# Problems in Binding the Exodeoxyribonuclease 7 Small Subunit

The target is the bacterial exodeoxyribonuclease 7 small subunit.

Target sequence: MKKEAPDFESALKKLEAIVQKLENPEVPLQEGFALYEEGMKLTGQMKKELNDIEKKVKILQKGAKGDLQEADFEPSEND

Starting binder, an 81-residue minibinder: SEIDKLKKWAKKQSKGVKKFDKKVKEYRSNKSSSSKEKKEMAKEIKEMAKDIFKGALEPLKDAYKYYKKKYKEKKKKKKNS

The predicted pose of the binder on its target:
Amino acid sequence: MKKEAPDFESALKKLEAIVQKLENPEVPLQEGFALYEEGMKLTGQMKKELNDIEKKVKILQKGAKGDLQEADFEPSEND
Amino acid sequence: SEIDKLKKWAKKQSKGVKKFDKKVKEYRSNKSSSSKEKKEMAKEIKEMAKDIFKGALEPLKDAYKYYKKKYKEKKKKKKNS
Repeated sequence: MKKEAPDFESALKKLEAIVQKLENPEVPLQEGFALYEEGMKLTGQMKKELNDIEKKVKILQKGAKGDLQEADFEPSEND
Repeated sequence: SEIDKLKKWAKKQSKGVKKFDKKVKEYRSNKSSSSKEKKEMAKEIKEMAKDIFKGALEPLKDAYKYYKKKYKEKKKKKKNS
């Protein structure tokens, strides 16, 4: 259990550890379900951070335009 | 570009998650009593989960580095205007 400085790199390391555990063929299926749920939580957090950064980059790049570019075409089924 | 890689990954992950959910539902509702069949489904479920996250590692890492760099660069240029 780590402290509360969860950043993108920390989440990525945790996801990497999940992959390593799932490569073990002896992992029990119930543990596999728990690992899957944790992994989905981590990827969701990372996607949110990337989306926030992307918005900031677009605002800095196109802030005066008010462009609707790409926002209407993103899939929203990643819940 | 890095944005395109992230979009491609997001589509692949969405499809993988749908397949995973379907296989889990089959596993949980499977009336097949064969212990061997359940073992094979459990192995398949674990492999699907592994593939989903293993495939996510590089796109997420690369997109993060890219957007952080672009954010810093655009922030400097915005300051000049």

Every structure and outcome below is a structure model's prediction, and none has been checked by experiment.

1. True or false: the mutant with A to G at position 63 and Y to L at position 67, both on the binder's helix 2, would outperform the starting design, the first incumbent, in binding the target. True, it is predicted to outperform it, and both swaps carry forward. A63 rests on the target's L50, a contact G63 nearly gives up. Y67 lies against the target's I53 and E54; L67 keeps both and adds L50. Binder K7 also gains an H-bond to the backbone of target D67. Leucine's wholly nonpolar side chain probably suits L50 and I53, though the swaps' separate shares are unknown.

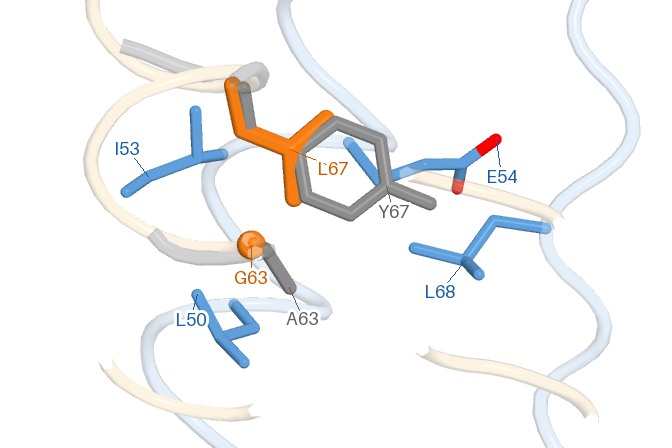
Close-up of A to G at position 63 and Y to L at position 67, with the old side chains gray, the new ones orange and target residues L50, I53, E54 and L68 blue. These views use one predicted model apiece and draw its polar contacts as dashes; the text counts only contacts that most of the models share.

2. Is the mutant with F to Q at position 53 and Y to V at position 71, both on helix 2, a weaker or stronger partner for the target? Much weaker, the model predicts, so the incumbent stays. F53 fills a pocket lined by the target's L15, I18, Y36, G39, M40 and T43. Q53 keeps only L15 and G39, plus an H-bond to the backbone of Y36. V71 holds the target's K56 but loses V57 and L60. The whole pose shifts, and binder L6, K7 and Q13 lose contacts too. A polar side chain is probably a poor filling for so greasy a pocket, but the two swaps can't be told apart.

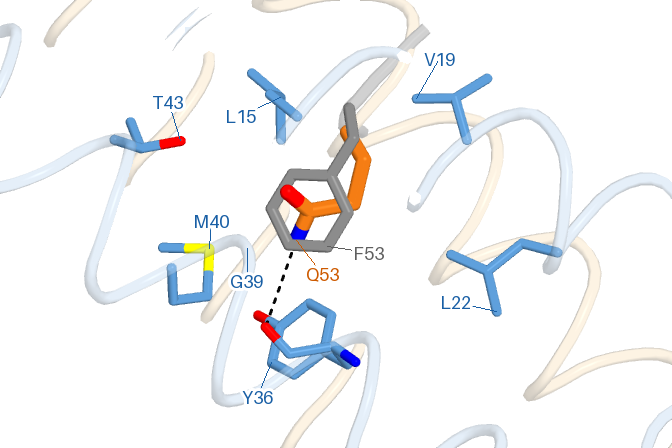
Close-up of F to Q at position 53, with target residues L15, V19, L22, Y36, G39, M40 and T43.

3. Describe the change in predicted affinity resulting from F to Q at position 20 on helix 1, with L to R at 57, L to Q at 60 and K to Y at 78 on helix 2. Predicted affinity falls steeply, and the incumbent stays. In the incumbent, F20 sits on the target's Y36, L57 on L15 and E16, and L60 on F8 and M46, while K78 only grazes the target's L60. The model can't settle the mutant into a reliable position, so there are no new contacts to read. Three nonpolar side chains turning polar or charged is a likely cause, with no single swap to blame.

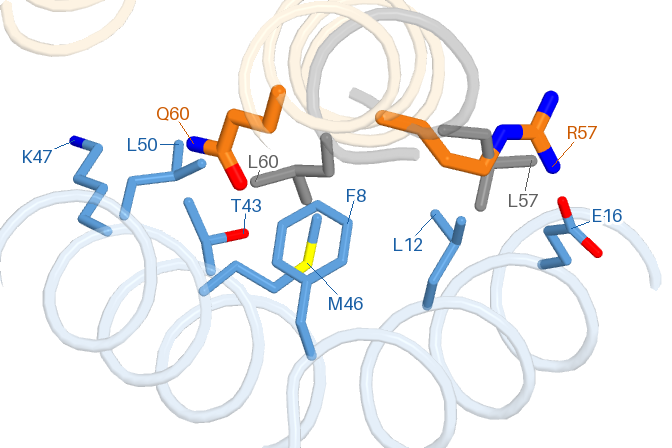
Close-up of L to R at position 57 and L to Q at position 60, with target residues F8, L12, E16, T43, M46, K47 and L50.

4. Weaker or stronger: the binder with F to W at position 53? Far weaker, by prediction, and the incumbent keeps F53. This swap is alone, so the drop belongs to it. F53 still has its pocket of L15, I18, Y36, G39, M40 and T43 on the target, but with W53 the model finds no dependable placement. Tryptophan is also aromatic, so its extra bulk is the likelier trouble.

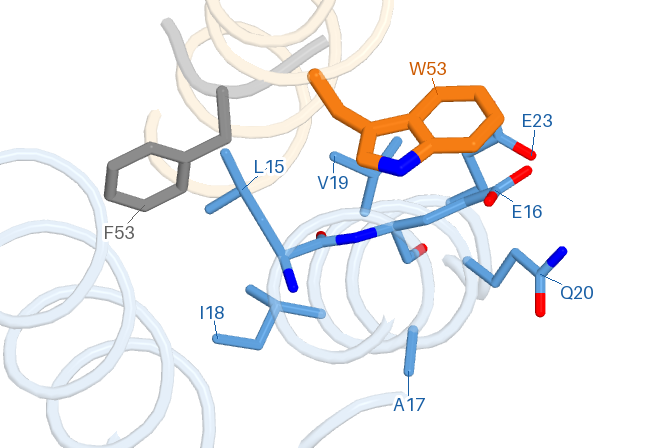
Close-up of F to W at position 53, the mutant laid onto the earlier design's pose, with target residues L15, E16, A17, I18, V19, Q20 and E23.

5. True or false: the mutant with K to R at position 7 and A to E at 10 on helix 1, and A to Q at 42 and L to F at 67 on helix 2, would outperform the incumbent in binding the target. False; the two are predicted to tie, and the incumbent stays. K7 leaves the target's D67, L68 and D72, while R7 forms a salt bridge with E54. A10 is at the interface's edge, and E10 finds no lasting contact. Q42 stays on the target's L29, as A42 did. F67 keeps I53 and E54 but drops L50. Gains and losses may simply offset.

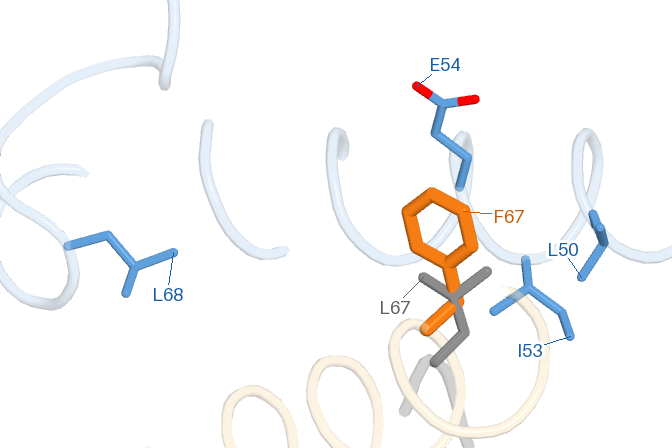
Close-up of L to F at position 67, with target residues L50, I53, E54 and L68.

6. Is the mutant with K to E at position 74, near the end of helix 2, a weaker or stronger partner for the target? Stronger, it is predicted, and E74 joins the incumbent. The listed contacts don't explain it: K74 and E74 both lie against the target's L60 and Q61, and binder K7 even loses its H-bond to D67. One inference is charge, since position 74 lies in a lysine-rich stretch of the binder, where a negative residue eases the crowding of like charges.

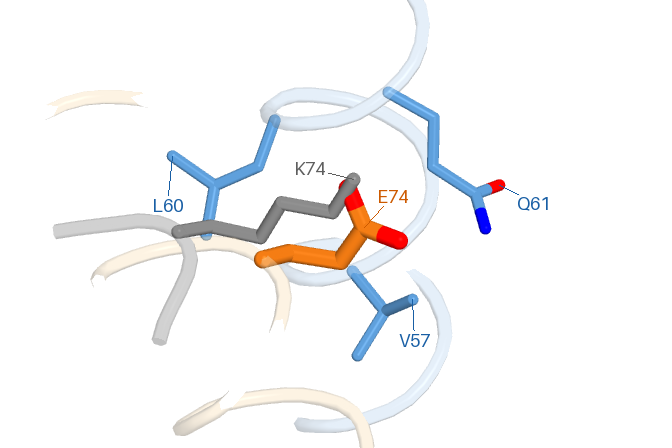
Close-up of K to E at position 74, with target residues V57, L60 and Q61.

7. Describe the change in predicted affinity resulting from F to M at position 20 on helix 1 and K to V at position 61 on helix 2. Predicted affinity falls, and neither swap is kept. The contacts give no reason: M20 still covers the target's Y36, as F20 does, and V61 still touches L12, as K61 does. Binder I3 even reaches the target's E54, and D21 gains an H-bond to Y36.

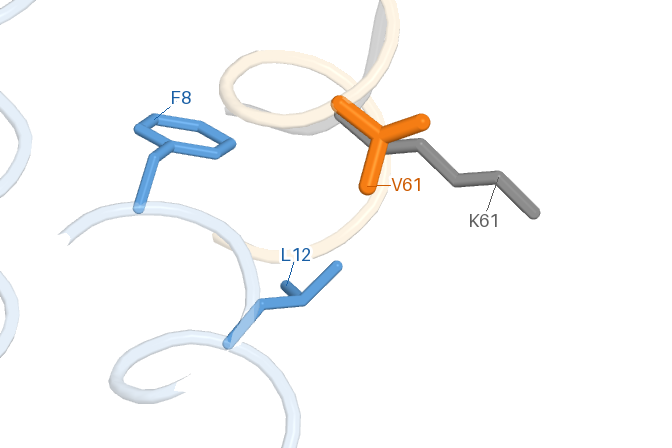
Close-up of K to V at position 61, with target residues F8 and L12.

8. Weaker or stronger: the binder with R to E at position 28 on helix 1, and K to M at 54, Y to M at 71 and E to T at 74 on helix 2? Weaker, by prediction, so the incumbent stays. R28 only brushes the target's F33, and E28 loses even that. K54 touches the target's V19 and pairs with E23; M54 keeps V19 only. M71 holds K56 and V57 but lets go of L60, while T74 stays on L60 and Q61. Losing the charge pair with E23 may contribute, but the four swaps are inseparable.

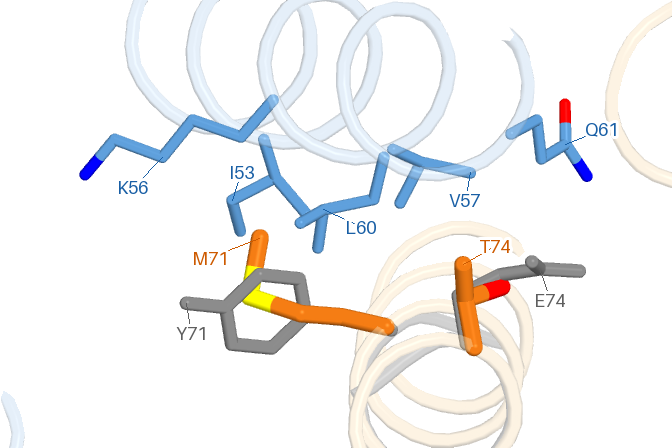
Close-up of Y to M at position 71 and E to T at position 74, with target residues I53, K56, V57, L60 and Q61.

9. True or false: the mutant with L to V at position 57 on helix 2 would outperform the incumbent in binding the target. False; a tie is predicted, and L57 stays for now. Both side chains rest on the target's L15 and E16. Valine is smaller but just as nonpolar, which probably suffices here.

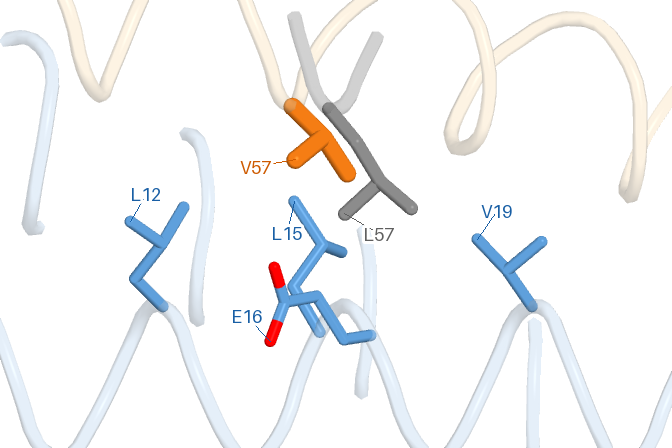
Close-up of L to V at position 57, with target residues L12, L15, E16 and V19.

10. Is the mutant with L to E at position 6 and Y to E at 27 on helix 1, and L to F at 60 and L to D at 67 on helix 2, a weaker or stronger partner for the target? Much weaker, the model predicts, and all four swaps are dropped. L6 sits on the target's L50, which E6 scarcely reaches. Y27 covers L29, and E27 touches nothing lasting. F60 spreads from M46 to F8, T43, K47 and L50, yet the mutant still fails. D67 keeps only I53 and sits near E54, whose like charge should repel it. No one swap can be singled out.

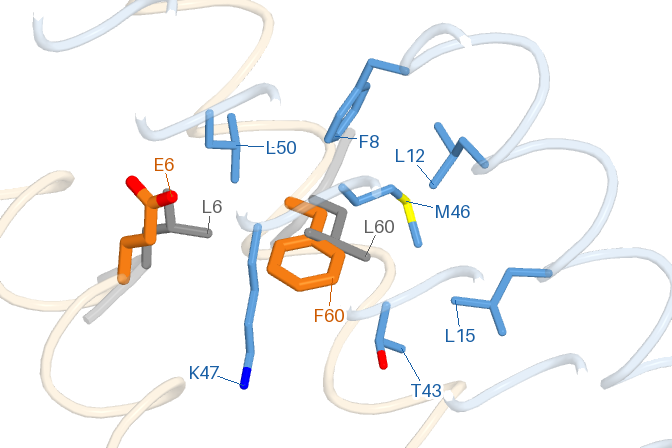
Close-up of L to E at position 6 and L to F at position 60, with target residues F8, L12, L15, T43, M46, K47 and L50.

11. Describe the change in predicted affinity resulting from R to H at position 28 on helix 1. Predicted affinity holds steady, and the incumbent keeps R28. R28 grazes the target's F33, and H28 rests on it more firmly. This edge contact apparently counts for little.

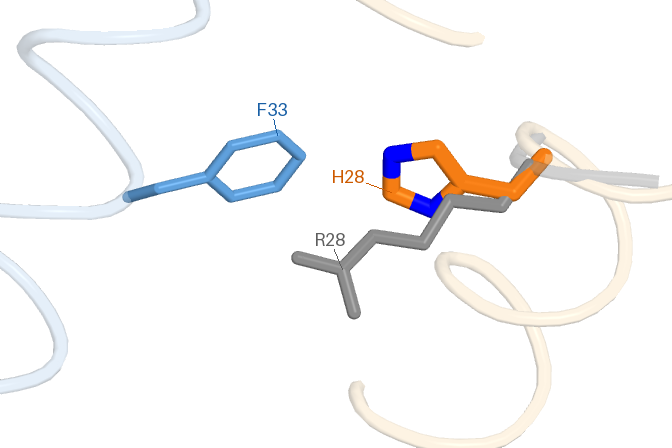
Close-up of R to H at position 28, with target residue F33.

12. Weaker or stronger: the binder with K to R at position 7 and F to Y at 20 on helix 1, and F to L at 53 and L to V at 57 on helix 2? Stronger, by prediction, and all four swaps carry forward. K7 has no lasting contact in the incumbent; R7 pairs with the target's E54. Y20 stays on Y36, and V57 on L15 and E16. L53 keeps L15, Y36, G39 and M40 but gives up I18 and T43. Binder W9 and L60 both gain T43, and I52 gains Y36. The opposite charges of R7 and E54 may help, but that same pair appears in an earlier tie, so it is hardly the whole story.

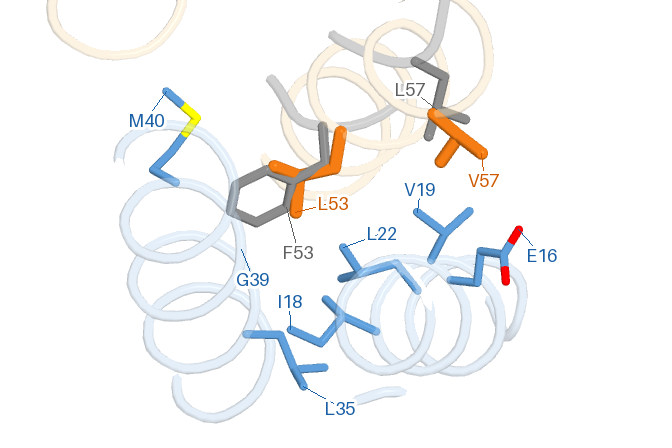
Close-up of F to L at position 53 and L to V at position 57, with target residues E16, I18, V19, L22, L35, G39 and M40.

13. True or false: the mutant with L to K at position 60, L to V at 67, K to E at 68 and K to E at 75, all on helix 2, would outperform the incumbent in binding the target. False; it is predicted to underperform badly, and the incumbent stays. L60 rests on the target's T43 and M46; K60 keeps M46 and makes an H-bond to the backbone of T43. V67 holds I53 but loses L50 and E54. K68 grazes I53 and K75 touches L60, and both glutamates lose their contact. Thinner nonpolar packing is a plausible cause, shared among the swaps.

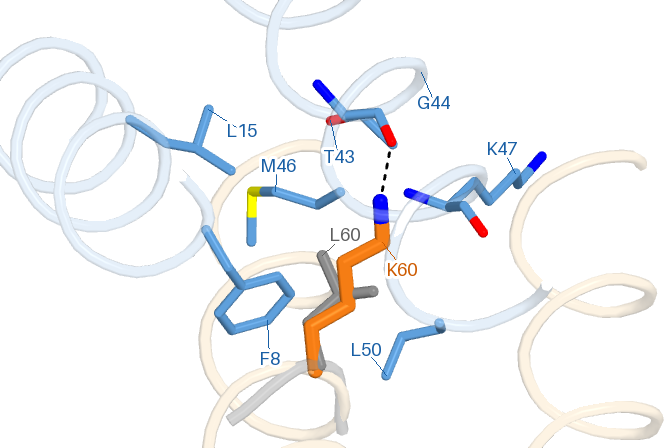
Close-up of L to K at position 60, with target residues F8, L15, T43, G44, M46, K47 and L50.

14. Is the mutant with W to K at position 9 on helix 1, and L to F at 53, Y to F at 71 and E to K at 74 on helix 2, a weaker or stronger partner for the target? Far weaker, it is predicted, and the incumbent stands. W9 covers the target's T43 and K47, and K9 holds neither. F53 regains I18, F71 keeps K56, V57 and L60, and K74 keeps L60 and Q61. Since K9 brings positive charge toward K47 and loses the broad aromatic surface, it is a reasonable suspect, though not an isolated one.

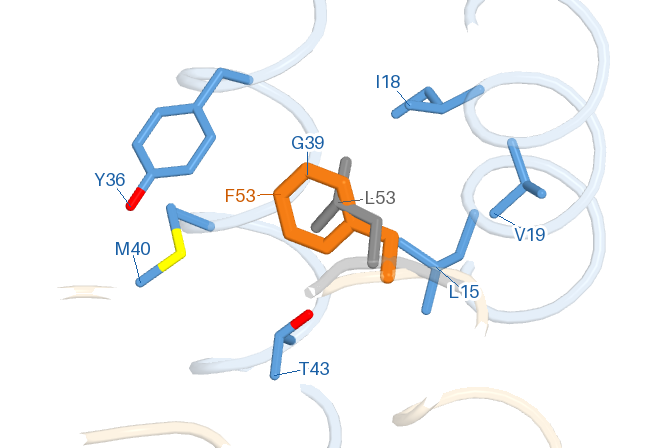
Close-up of L to F at position 53, with target residues L15, I18, V19, Y36, G39, M40 and T43.

15. Describe the change in predicted affinity resulting from V to I at position 57 on helix 2. Predicted affinity holds steady, and V57 stays. I57 keeps the target's L15 and E16 and adds V19. The slightly larger nonpolar side chain fits, but the extra contact apparently buys nothing.

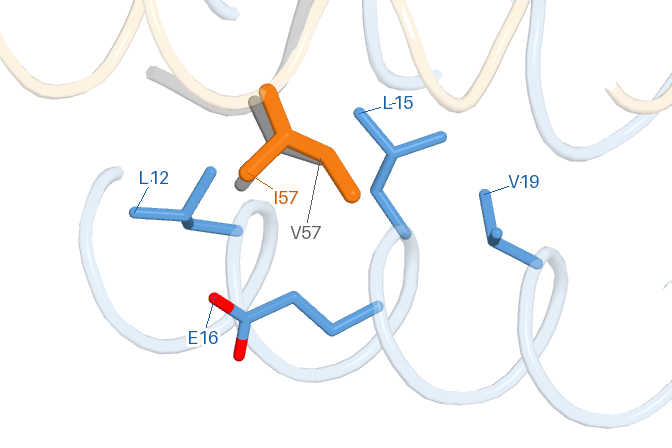
Close-up of V to I at position 57, with target residues L12, L15, E16 and V19.

16. Weaker or stronger: the binder with A to I at position 10 on helix 1? Neither, by prediction, and A10 stays. A10 has no lasting contact with the target, and I10 merely grazes K47, so there is little for the added bulk to gain.

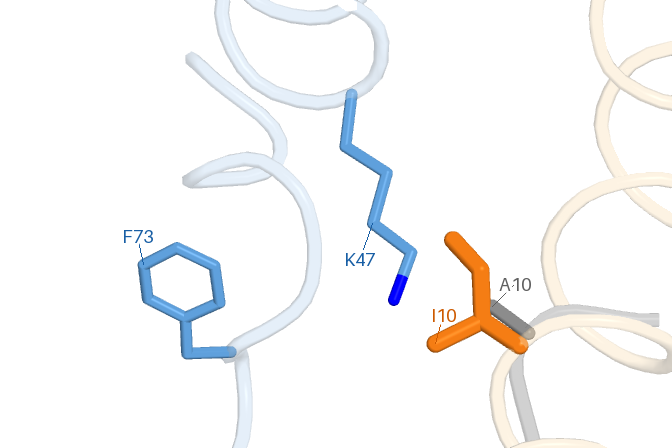
Close-up of A to I at position 10, with target residues K47 and F73.

The best design overall is therefore the incumbent from problem 12, which carries R7, Y20, L53, V57, G63, L67 and E74 and is predicted to bind far better than the starting design.

Final sequence: SEIDKLRKWAKKQSKGVKKYDKKVKEYRSNKSSSSKEKKEMAKEIKEMAKDILKGAVEPLKDGYKYLKKKYKEEKKKKKNS

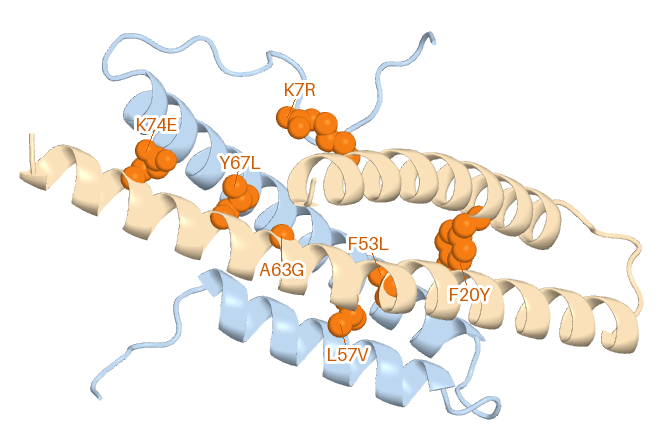
The whole final complex, with the target pale blue, the binder pale orange and the side chains that differ from the start as orange spheres.

What does this target want from a binder? The predictions favor a nonpolar seam along helix 2. Position 53 needs a side chain that fits the pocket around L15, Y36, G39 and M40: F and L both serve, W alone ruins the prediction, and Q appears only in a failing pair. Position 57 takes L, V or I equally well. Positions 60 and 67 favor leucine; Q, K or F at 60, and D or V at 67, occur only in mutants that fall far behind, always alongside other swaps. Keeping Y71 over K56, V57 and L60 looks prudent on similarly mixed evidence.

On helix 1, L6 meets L50, W9 meets T43 and K47, and Y27 meets L29; charged replacements there appear only in failing combinations. Position 20 favors an aromatic residue against Y36. For charge, R7 can pair with E54, and K50 and K54 with E23, while E74 is the clearest single gain. Avoid placing acids near E54, or polar groups in the nonpolar seam. Positions 10 and 28, at the edge, offer little either way.